# Nanobody mutations against a toxin from an Oceanospirillales bacterium

The most distinctive residue of this site is a lysine on one of the toxin's helices. It offers a binder both a charged tip and a greasy stem, with leucine and phenylalanine side chains nearby. The binder here was a 126-residue nanobody. All structures and binding effects below were predicted by computation, and none was measured.

Target sequence: MPSFKPIRIADPATRDLQAIAEYTASEWGVKQKESYLNLIKQSFKSLSRSGNIGKKRDEIASELYSYSVKKHVVFFRETKKEFLIIRVLHTRMDMEKQF

Starting nanobody: QVQLVESGGGLVQAGDSLRLSCAASGRTSSLLLRAWFRQAPGKEREFVAAIDWLTDTTYYADSVRGRFTISKDNAKNTVNLRMNSLKSEDTAIYYCAASSTLFLNNTRSEEEYDYWGQGTQVTVSS

Predicted structure:
Amino acid sequence: MPSFKPIRIADPATRDLQAIAEYTASEWGVKQKESYLNLIKQSFKSLSRSGNIGKKRDEIASELYSYSVKKHVVFFRETKKEFLIIRVLHTRMDMEKQF
Amino acid sequence: QVQLVESGGGLVQAGDSLRLSCAASGRTSSLLLRAWFRQAPGKEREFVAAIDWLTDTTYYADSVRGRFTISKDNAKNTVNLRMNSLKSEDTAIYYCAASSTLFLNNTRSEEEYDYWGQGTQVTVSS
Repeated sequence: MPSFKPIRIADPATRDLQAIAEYTASEWGVKQKESYLNLIKQSFKSLSRSGNIGKKRDEIASELYSYSVKKHVVFFRETKKEFLIIRVLHTRMDMEKQF
Repeated sequence: QVQLVESGGGLVQAGDSLRLSCAASGRTSSLLLRAWFRQAPGKEREFVAAIDWLTDTTYYADSVRGRFTISKDNAKNTVNLRMNSLKSEDTAIYYCAASSTLFLNNTRSEEEYDYWGQGTQVTVSS
């Protein structure tokens, strides 16, 4: 079987995910948090395995891509060695100010 | 720089309970998979339990399922292992481990874990 690149989570993205987890648990409970965070994590897996299904975001930064998952947008880059999740931001945010 | 420090080991009787703790310090924000392994005398280190820090999903070796419970204390940045109904075959050095790589092929494989504690001894006398 082909070996897929490791998926790395940048420190800001980890903080984004922790905030999403806390907010979702607070508003909707632990089961909804688990469900929603697993949905986001599965999108990372799909992106790393499917290749090139994200939107190119050169207006924000070179080689940056985004992919929408429900209320959030996943920002990522892929290098030769890894698939890197850069940020996970709410759809209503001003994306350029977050970088 | 990450440090993992285990505590809570000791000598207990078969059937007793014991709680191990592993505090993480340093740059730990990317350590989203935390686990316990153990090594009995003369044996290879083996997987015991793991927890996904983000989703709270837990994983257990068959030999401990139903007896051991892994949990997290996010405020203290600590992963815990509650061990109930201890048996003599649970005697081992217990190691805390953490991974900076998410969604690896085998959560139970020790080579998936980047950081390790020094271990704490658990001895179960019959």

Numbering runs sequentially along each chain rather than following an antibody scheme. At the start, the nanobody's CDR1 lay against target Asp11 and Thr14, and CDR2 against Leu17, Lys33, Leu37 and Lys41. CDR3 reached Ile7, Arg8, Lys41 and Phe44. Every mutation was in the nanobody, and each mutant was compared with its parent, the best design up to that point.

## T55I + L102Q

T55I + L102Q reduced predicted binding. In the parent, Thr55 of CDR2 rested on target Leu37, and Leu102 of CDR3 on the stem of target Lys41. The mutant could not be placed reliably, so its contacts were unknown. Either extra bulk at 55 or a polar amide at 102 might have been responsible.

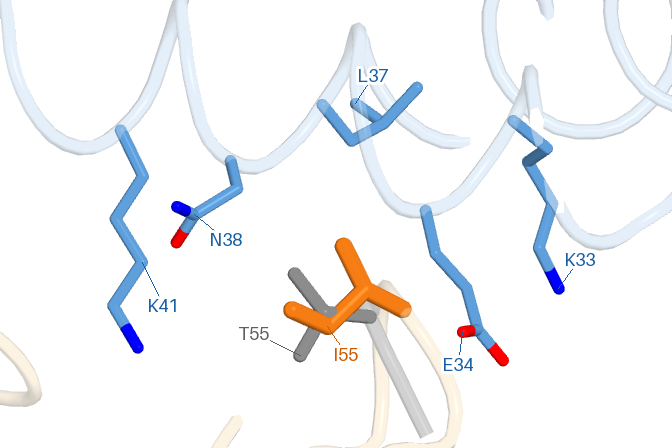
T55I near target Lys33, Glu34, Leu37, Asn38 and Lys41, with the old side chain gray, the new one orange and target residues blue. Dashes in these pictures mark polar contacts in a single prediction; a bond that most other predictions lack is treated as absent in the text.

## T57F + S100I

The T57F + S100I mutant was inferior by the score. Thr57 in CDR2 had only grazed target Glu34 and Asn38, while Ser100 in CDR3 had hydrogen-bonded to target Arg8. Both hydroxyls gave way to larger hydrophobic groups, perhaps poor partners for these polar residues, and no dependable binding geometry emerged.

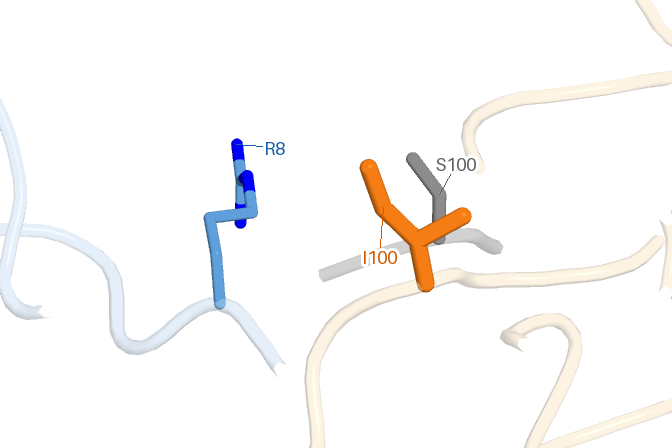
S100I beside target Arg8.

## F103I + N105D

With F103I + N105D, both in CDR3, the modelled interface improved. Phe103 had lain against target Ile7, Lys41 and Phe44, whereas Ile103 made no consistent contact in this model. Asn105 had lacked a regular partner, but Asp105 formed salt bridges to target Lys45 and Arg49. The backbone of nanobody Ser100 also gained a hydrogen bond to Arg8. Charge pairing was a plausible benefit, though neither mutation was tested alone. Both were carried forward.

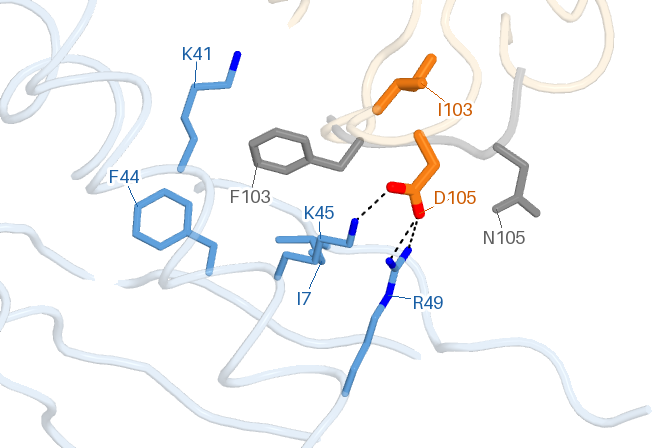
F103I + N105D with target Ile7, Lys41, Phe44, Lys45 and Arg49.

## L102W

Predicted binding improved with L102W, which became the parent. Leu102 had by then been touching target Ile7 and Phe44, with a backbone hydrogen bond to Ile7. Trp102 instead spread across Ile9, Leu17, Lys41 and Phe44, and its backbone hydrogen-bonded to Lys41. The broad indole probably covered this hydrophobic patch more fully.

Elsewhere, nanobody Thr57 gained a hydrogen bond to target Asn38, while framework Lys72 came close to the like-charged target Lys33. Nanobody Ser29 lost its hydrogen bond to Asp11, Ser100 lost its backbone bond to Arg8, and Leu54 left Leu37.

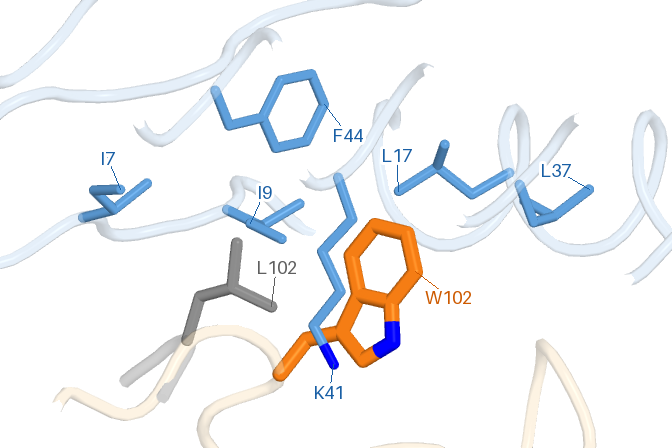
L102W among target Ile7, Ile9, Leu17, Leu37, Lys41 and Phe44.

## W102E + D105L

W102E + D105L sharply reduced predicted binding, and the complex could not be modelled with confidence. Glutamate replaced the indole with a charge that the hydrophobic patch would likely accommodate poorly. Asp105, which in this parent touched target Pro2 and hydrogen-bonded to Ser3, lost its polar side chain as well.

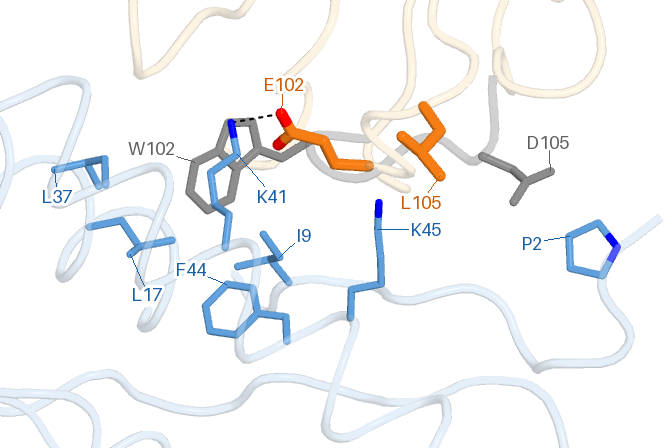
W102E + D105L with target Pro2, Ile9, Leu17, Leu37, Lys41, Phe44 and Lys45.

## T55R + T57I

The modelled interface deteriorated badly under T55R + T57I. Thr55 had nestled against target Leu37 and Asn38. Arg55 still touched Leu37 and hydrogen-bonded to Asn38, but brought a positive charge near target Lys41. Ile57 could not keep threonine's hydrogen bond to Asn38. Nanobody Asp52 also lost its salt bridge to Lys41, and a new one from Asp105 to target Lys45 evidently did not compensate.

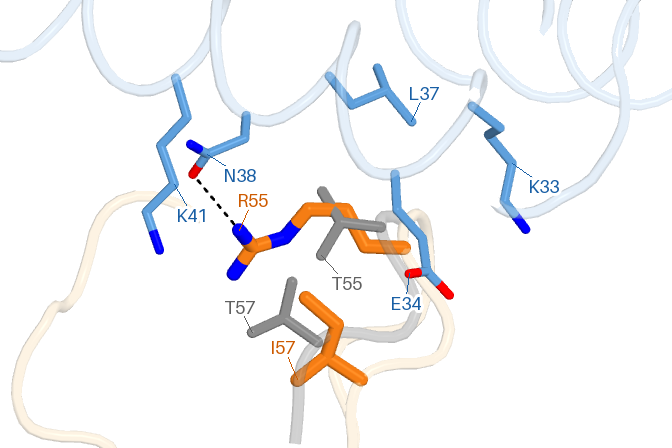
T55R + T57I near target Lys33, Glu34, Leu37, Asn38 and Lys41.

## D52E + L54M

D52E + L54M, a conservative pair in CDR2, was inferior by the score. Glu52 kept the salt bridge to target Lys41 and also leaned against that residue. Leu54 had contacted target Leu17 and Gln18, with a backbone hydrogen bond to Lys33, while Met54 lay on Ala21 and Leu37 instead. Preserving the charge pair was not enough, although the cost could not be assigned to either mutation.

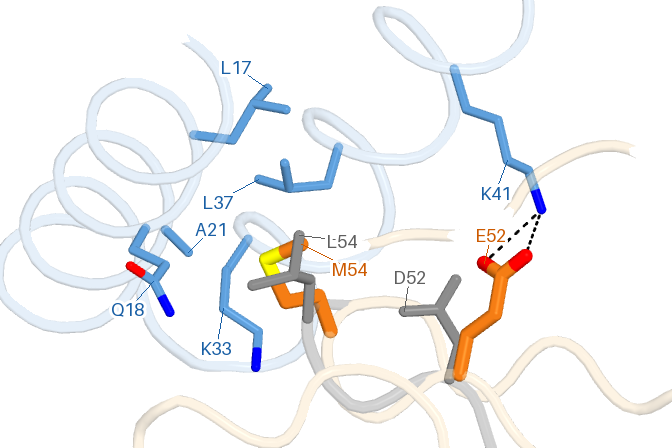
D52E + L54M with target Leu17, Gln18, Ala21, Lys33, Leu37 and Lys41.

## T55R

On its own, T55R reduced predicted binding. Arginine kept threonine's contacts with target Leu37 and Asn38 and reached Glu34, hydrogen-bonding to its backbone. However, it again sat near Lys41, and nanobody Thr57 lost its bond to Asn38. Repulsion and crowding may have outweighed the added contacts. The earlier double mutant fared worse still, suggesting that T57I had carried its own cost.

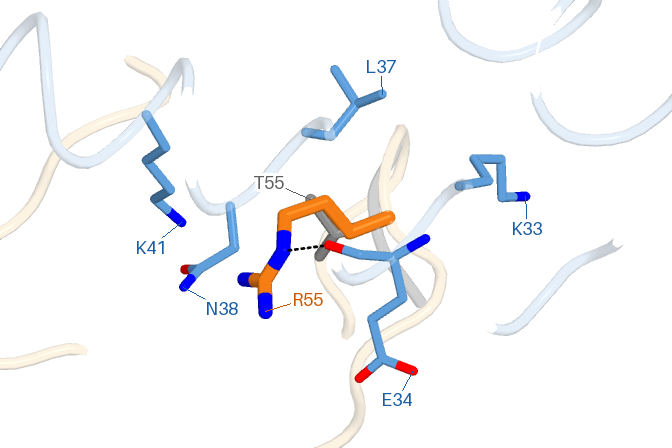
T55R beside target Lys33, Glu34, Leu37, Asn38 and Lys41.

## T55Y

T55Y was far inferior by the score and yielded no trustworthy placement. Tyrosine is uncharged and retains a hydroxyl, so the likelier problem was fitting a ring where threonine had sat against target Leu37 and Asn38.

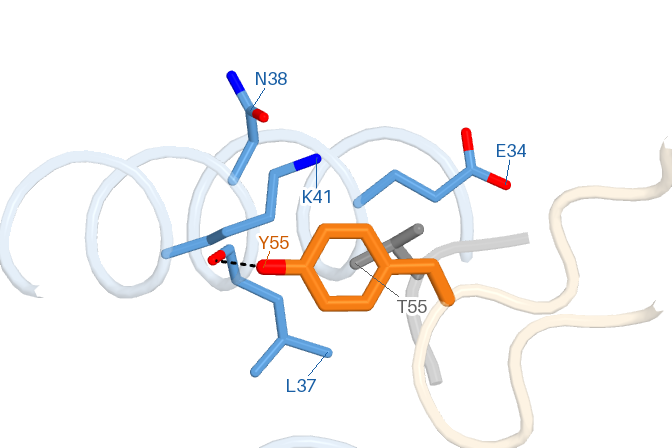
T55Y near target Glu34, Leu37, Asn38 and Lys41.

## Y59L + W102F

Under Y59L + W102F, the modelled interface deteriorated. Tyr59 in CDR2 had only brushed target Lys41, and Leu59 found no lasting partner. Phe102 still covered target Ile9, Lys41 and Phe44, but lacked tryptophan's contact with Leu17 and the backbone bond to Lys41. Nanobody Thr57 also lost Asn38, and Ile103 lost target Lys45. The smaller ring may have filled the patch less well, though Y59L could have contributed.

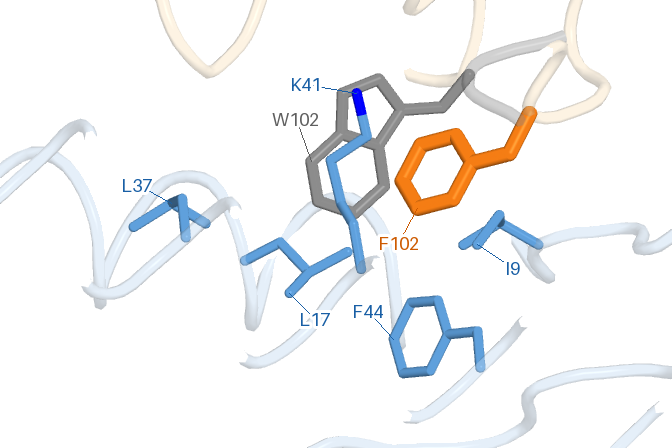
W102F among target Ile9, Leu17, Leu37, Lys41 and Phe44.

## T55H

Predicted binding fell steeply with T55H. The mutant's position on the toxin was too uncertain for contacts to be read. Like the other replacements at 55, histidine is larger than threonine, consistent with limited room beside target Leu37 and Asn38.

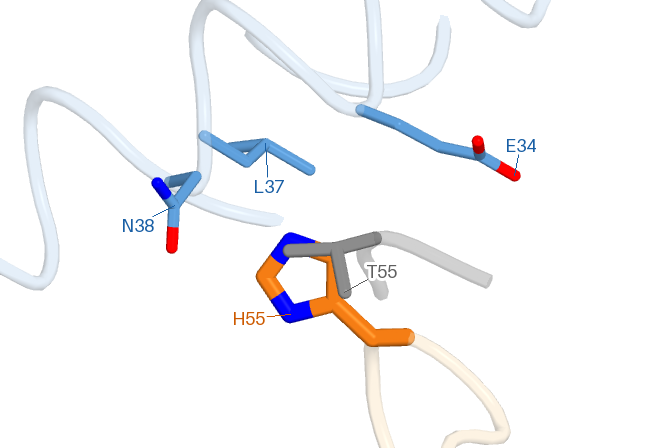
T55H beside target Glu34, Leu37 and Asn38.

## D52T

D52T made the modelled interface deteriorate severely. Asp52 had formed a salt bridge with target Lys41, which neutral threonine cannot do, and no reliable complex was found. This single mutation pointed to the carboxylate as an important anchor.

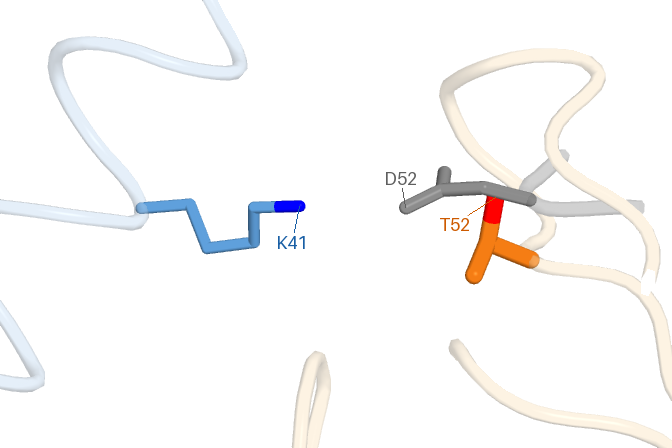
D52T next to target Lys41.

## D56K + I103E

D56K + I103E greatly reduced predicted binding, leaving no credible structure of the complex. Asp56 in CDR2 had paired with target Lys33, so lysine there risked repulsion. Ile103, in the tryptophan-bearing parent, was tucked against target Phe4, Ile7, Phe44 and the stems of Lys41 and Lys45, probably an awkward setting for a charge. Either mutation could have explained the loss.

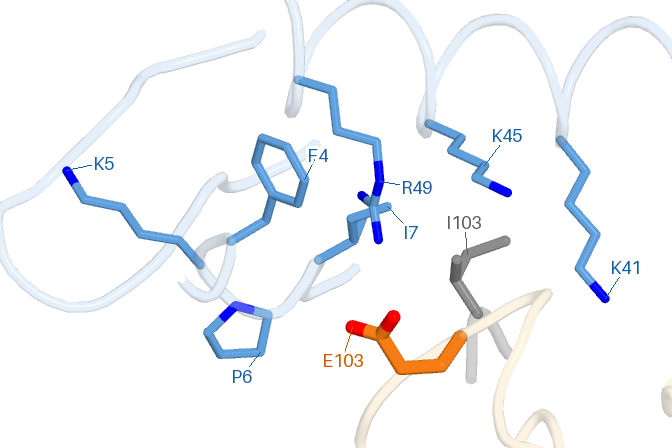
I103E with target Phe4, Ile7, Lys41, Lys45 and Arg49.

## L32I

The CDR1 mutant L32I was inferior by the score. Leu32 had rested on target Thr14, but isoleucine, which branches closer to the backbone, only skimmed it. Nanobody Thr57 also lost its hydrogen bond to target Asn38. Shape and reach seemed to matter more here than hydrophobicity alone.

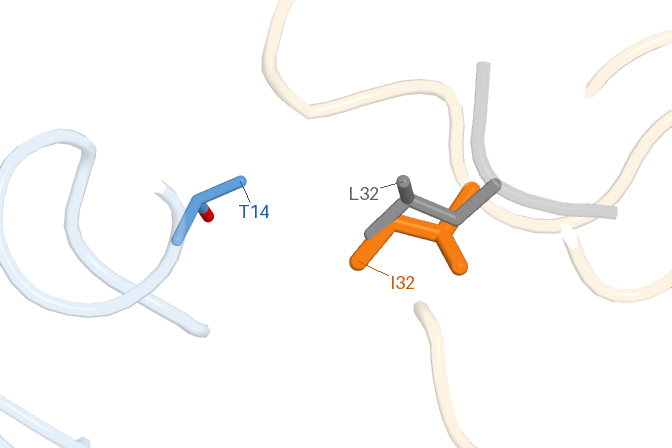
L32I beside target Thr14.

## W102L + D105R

W102L + D105R was far inferior by the score and gave no dependable structure. Leucine presumably gave up some of the indole's broad coverage of target Ile9, Leu17, Lys41 and Phe44. Arginine reversed the charge of Asp105, which had bonded to target Ser3 and, in other models, to Lys45. The two effects could not be separated.

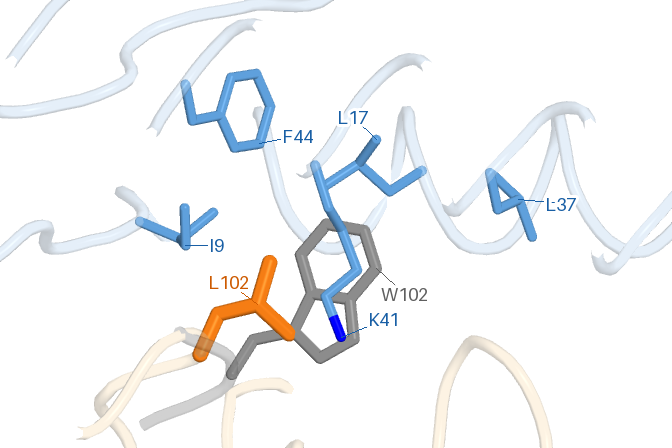
W102L among target Ile9, Leu17, Leu37, Lys41 and Phe44.

## L32Y

L32Y greatly improved predicted binding and was carried forward. Where leucine had touched only target Thr14, tyrosine lay against both Ile9 and Thr14 and hydrogen-bonded to the latter. A long ring with a polar tip appeared to suit this mixed surface, extending coverage of the patch already contacted by nanobody Trp102.

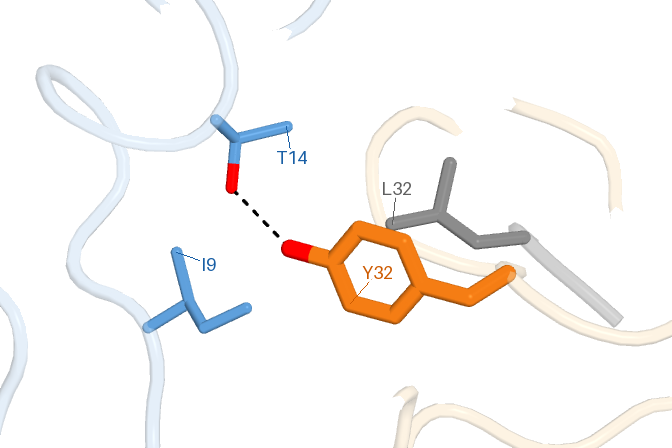
L32Y with target Ile9 and Thr14.

## S29I

With S29I in CDR1, the modelled interface improved, and the mutation was kept. Ser29 had made a backbone hydrogen bond to target Gln18. Ile29 instead settled against Asp11, Thr14 and Arg15. Even charged and polar residues expose carbon atoms, and covering those probably repaid the lost bond.

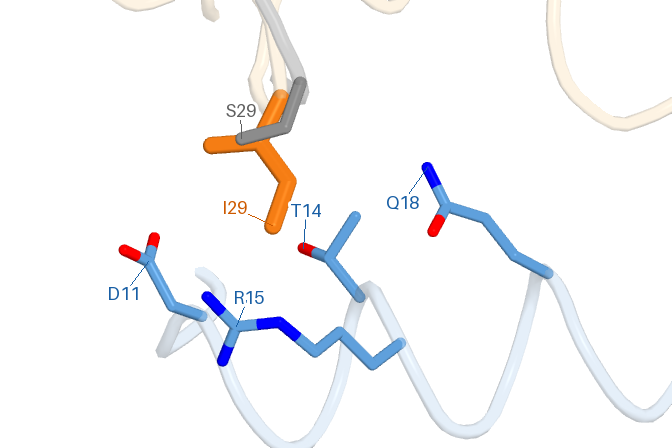
S29I beside target Asp11, Thr14, Arg15 and Gln18.

## What this target wants

The best design carried S29I + L32Y + L102W + F103I + N105D. It was far superior to the start by the score, and its interface was predicted with confidence.

Final nanobody: QVQLVESGGGLVQAGDSLRLSCAASGRTISLYLRAWFRQAPGKEREFVAAIDWLTDTTYYADSVRGRFTISKDNAKNTVNLRMNSLKSEDTAIYYCAASSTWILDNTRSEEEYDYWGQGTQVTVSS

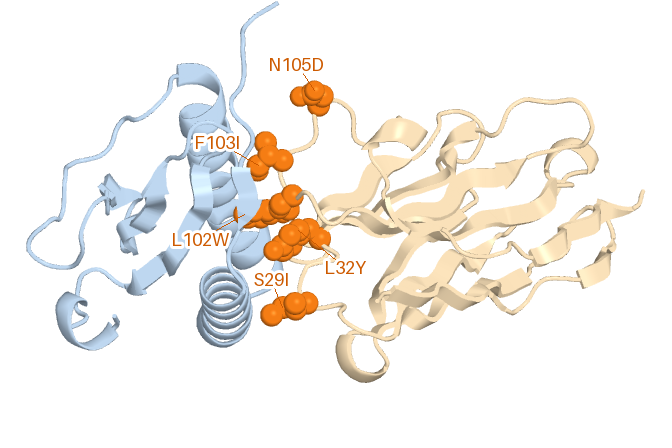
The whole final complex, with the target pale blue, the nanobody pale orange and side chains that differ from the start as orange spheres.

The predictions favored a hydrophobic center on the nanobody: Trp102 over target Ile9, Leu17, Phe44 and the Lys41 stem, with Ile103 beside it on Ile7, Lys41, Phe44 and Lys45. In CDR1, they favored Tyr32 at target Ile9 and Thr14, and Ile29 along the helix bearing Asp11 and Arg15.

Around this center, nanobody Asp52, Asp56 and Arg27 paired with target Lys41, Lys33 and Asp11, respectively. Leu54 covered target Leu17 and Gln18, compact Thr55 fitted against Leu37 and Asn38, and Thr57 hydrogen-bonded to Glu34 and Asn38. Nanobody Asp105 was retained, but its partners varied and its role remained uncertain.

The predictions argued against enlarging nanobody position 55, removing the charge at 52 or putting isoleucine at 32. On the less direct evidence of paired mutations, they also disfavored smaller or polar residues at 102, a charge at 103, and positive charges facing the toxin's lysines.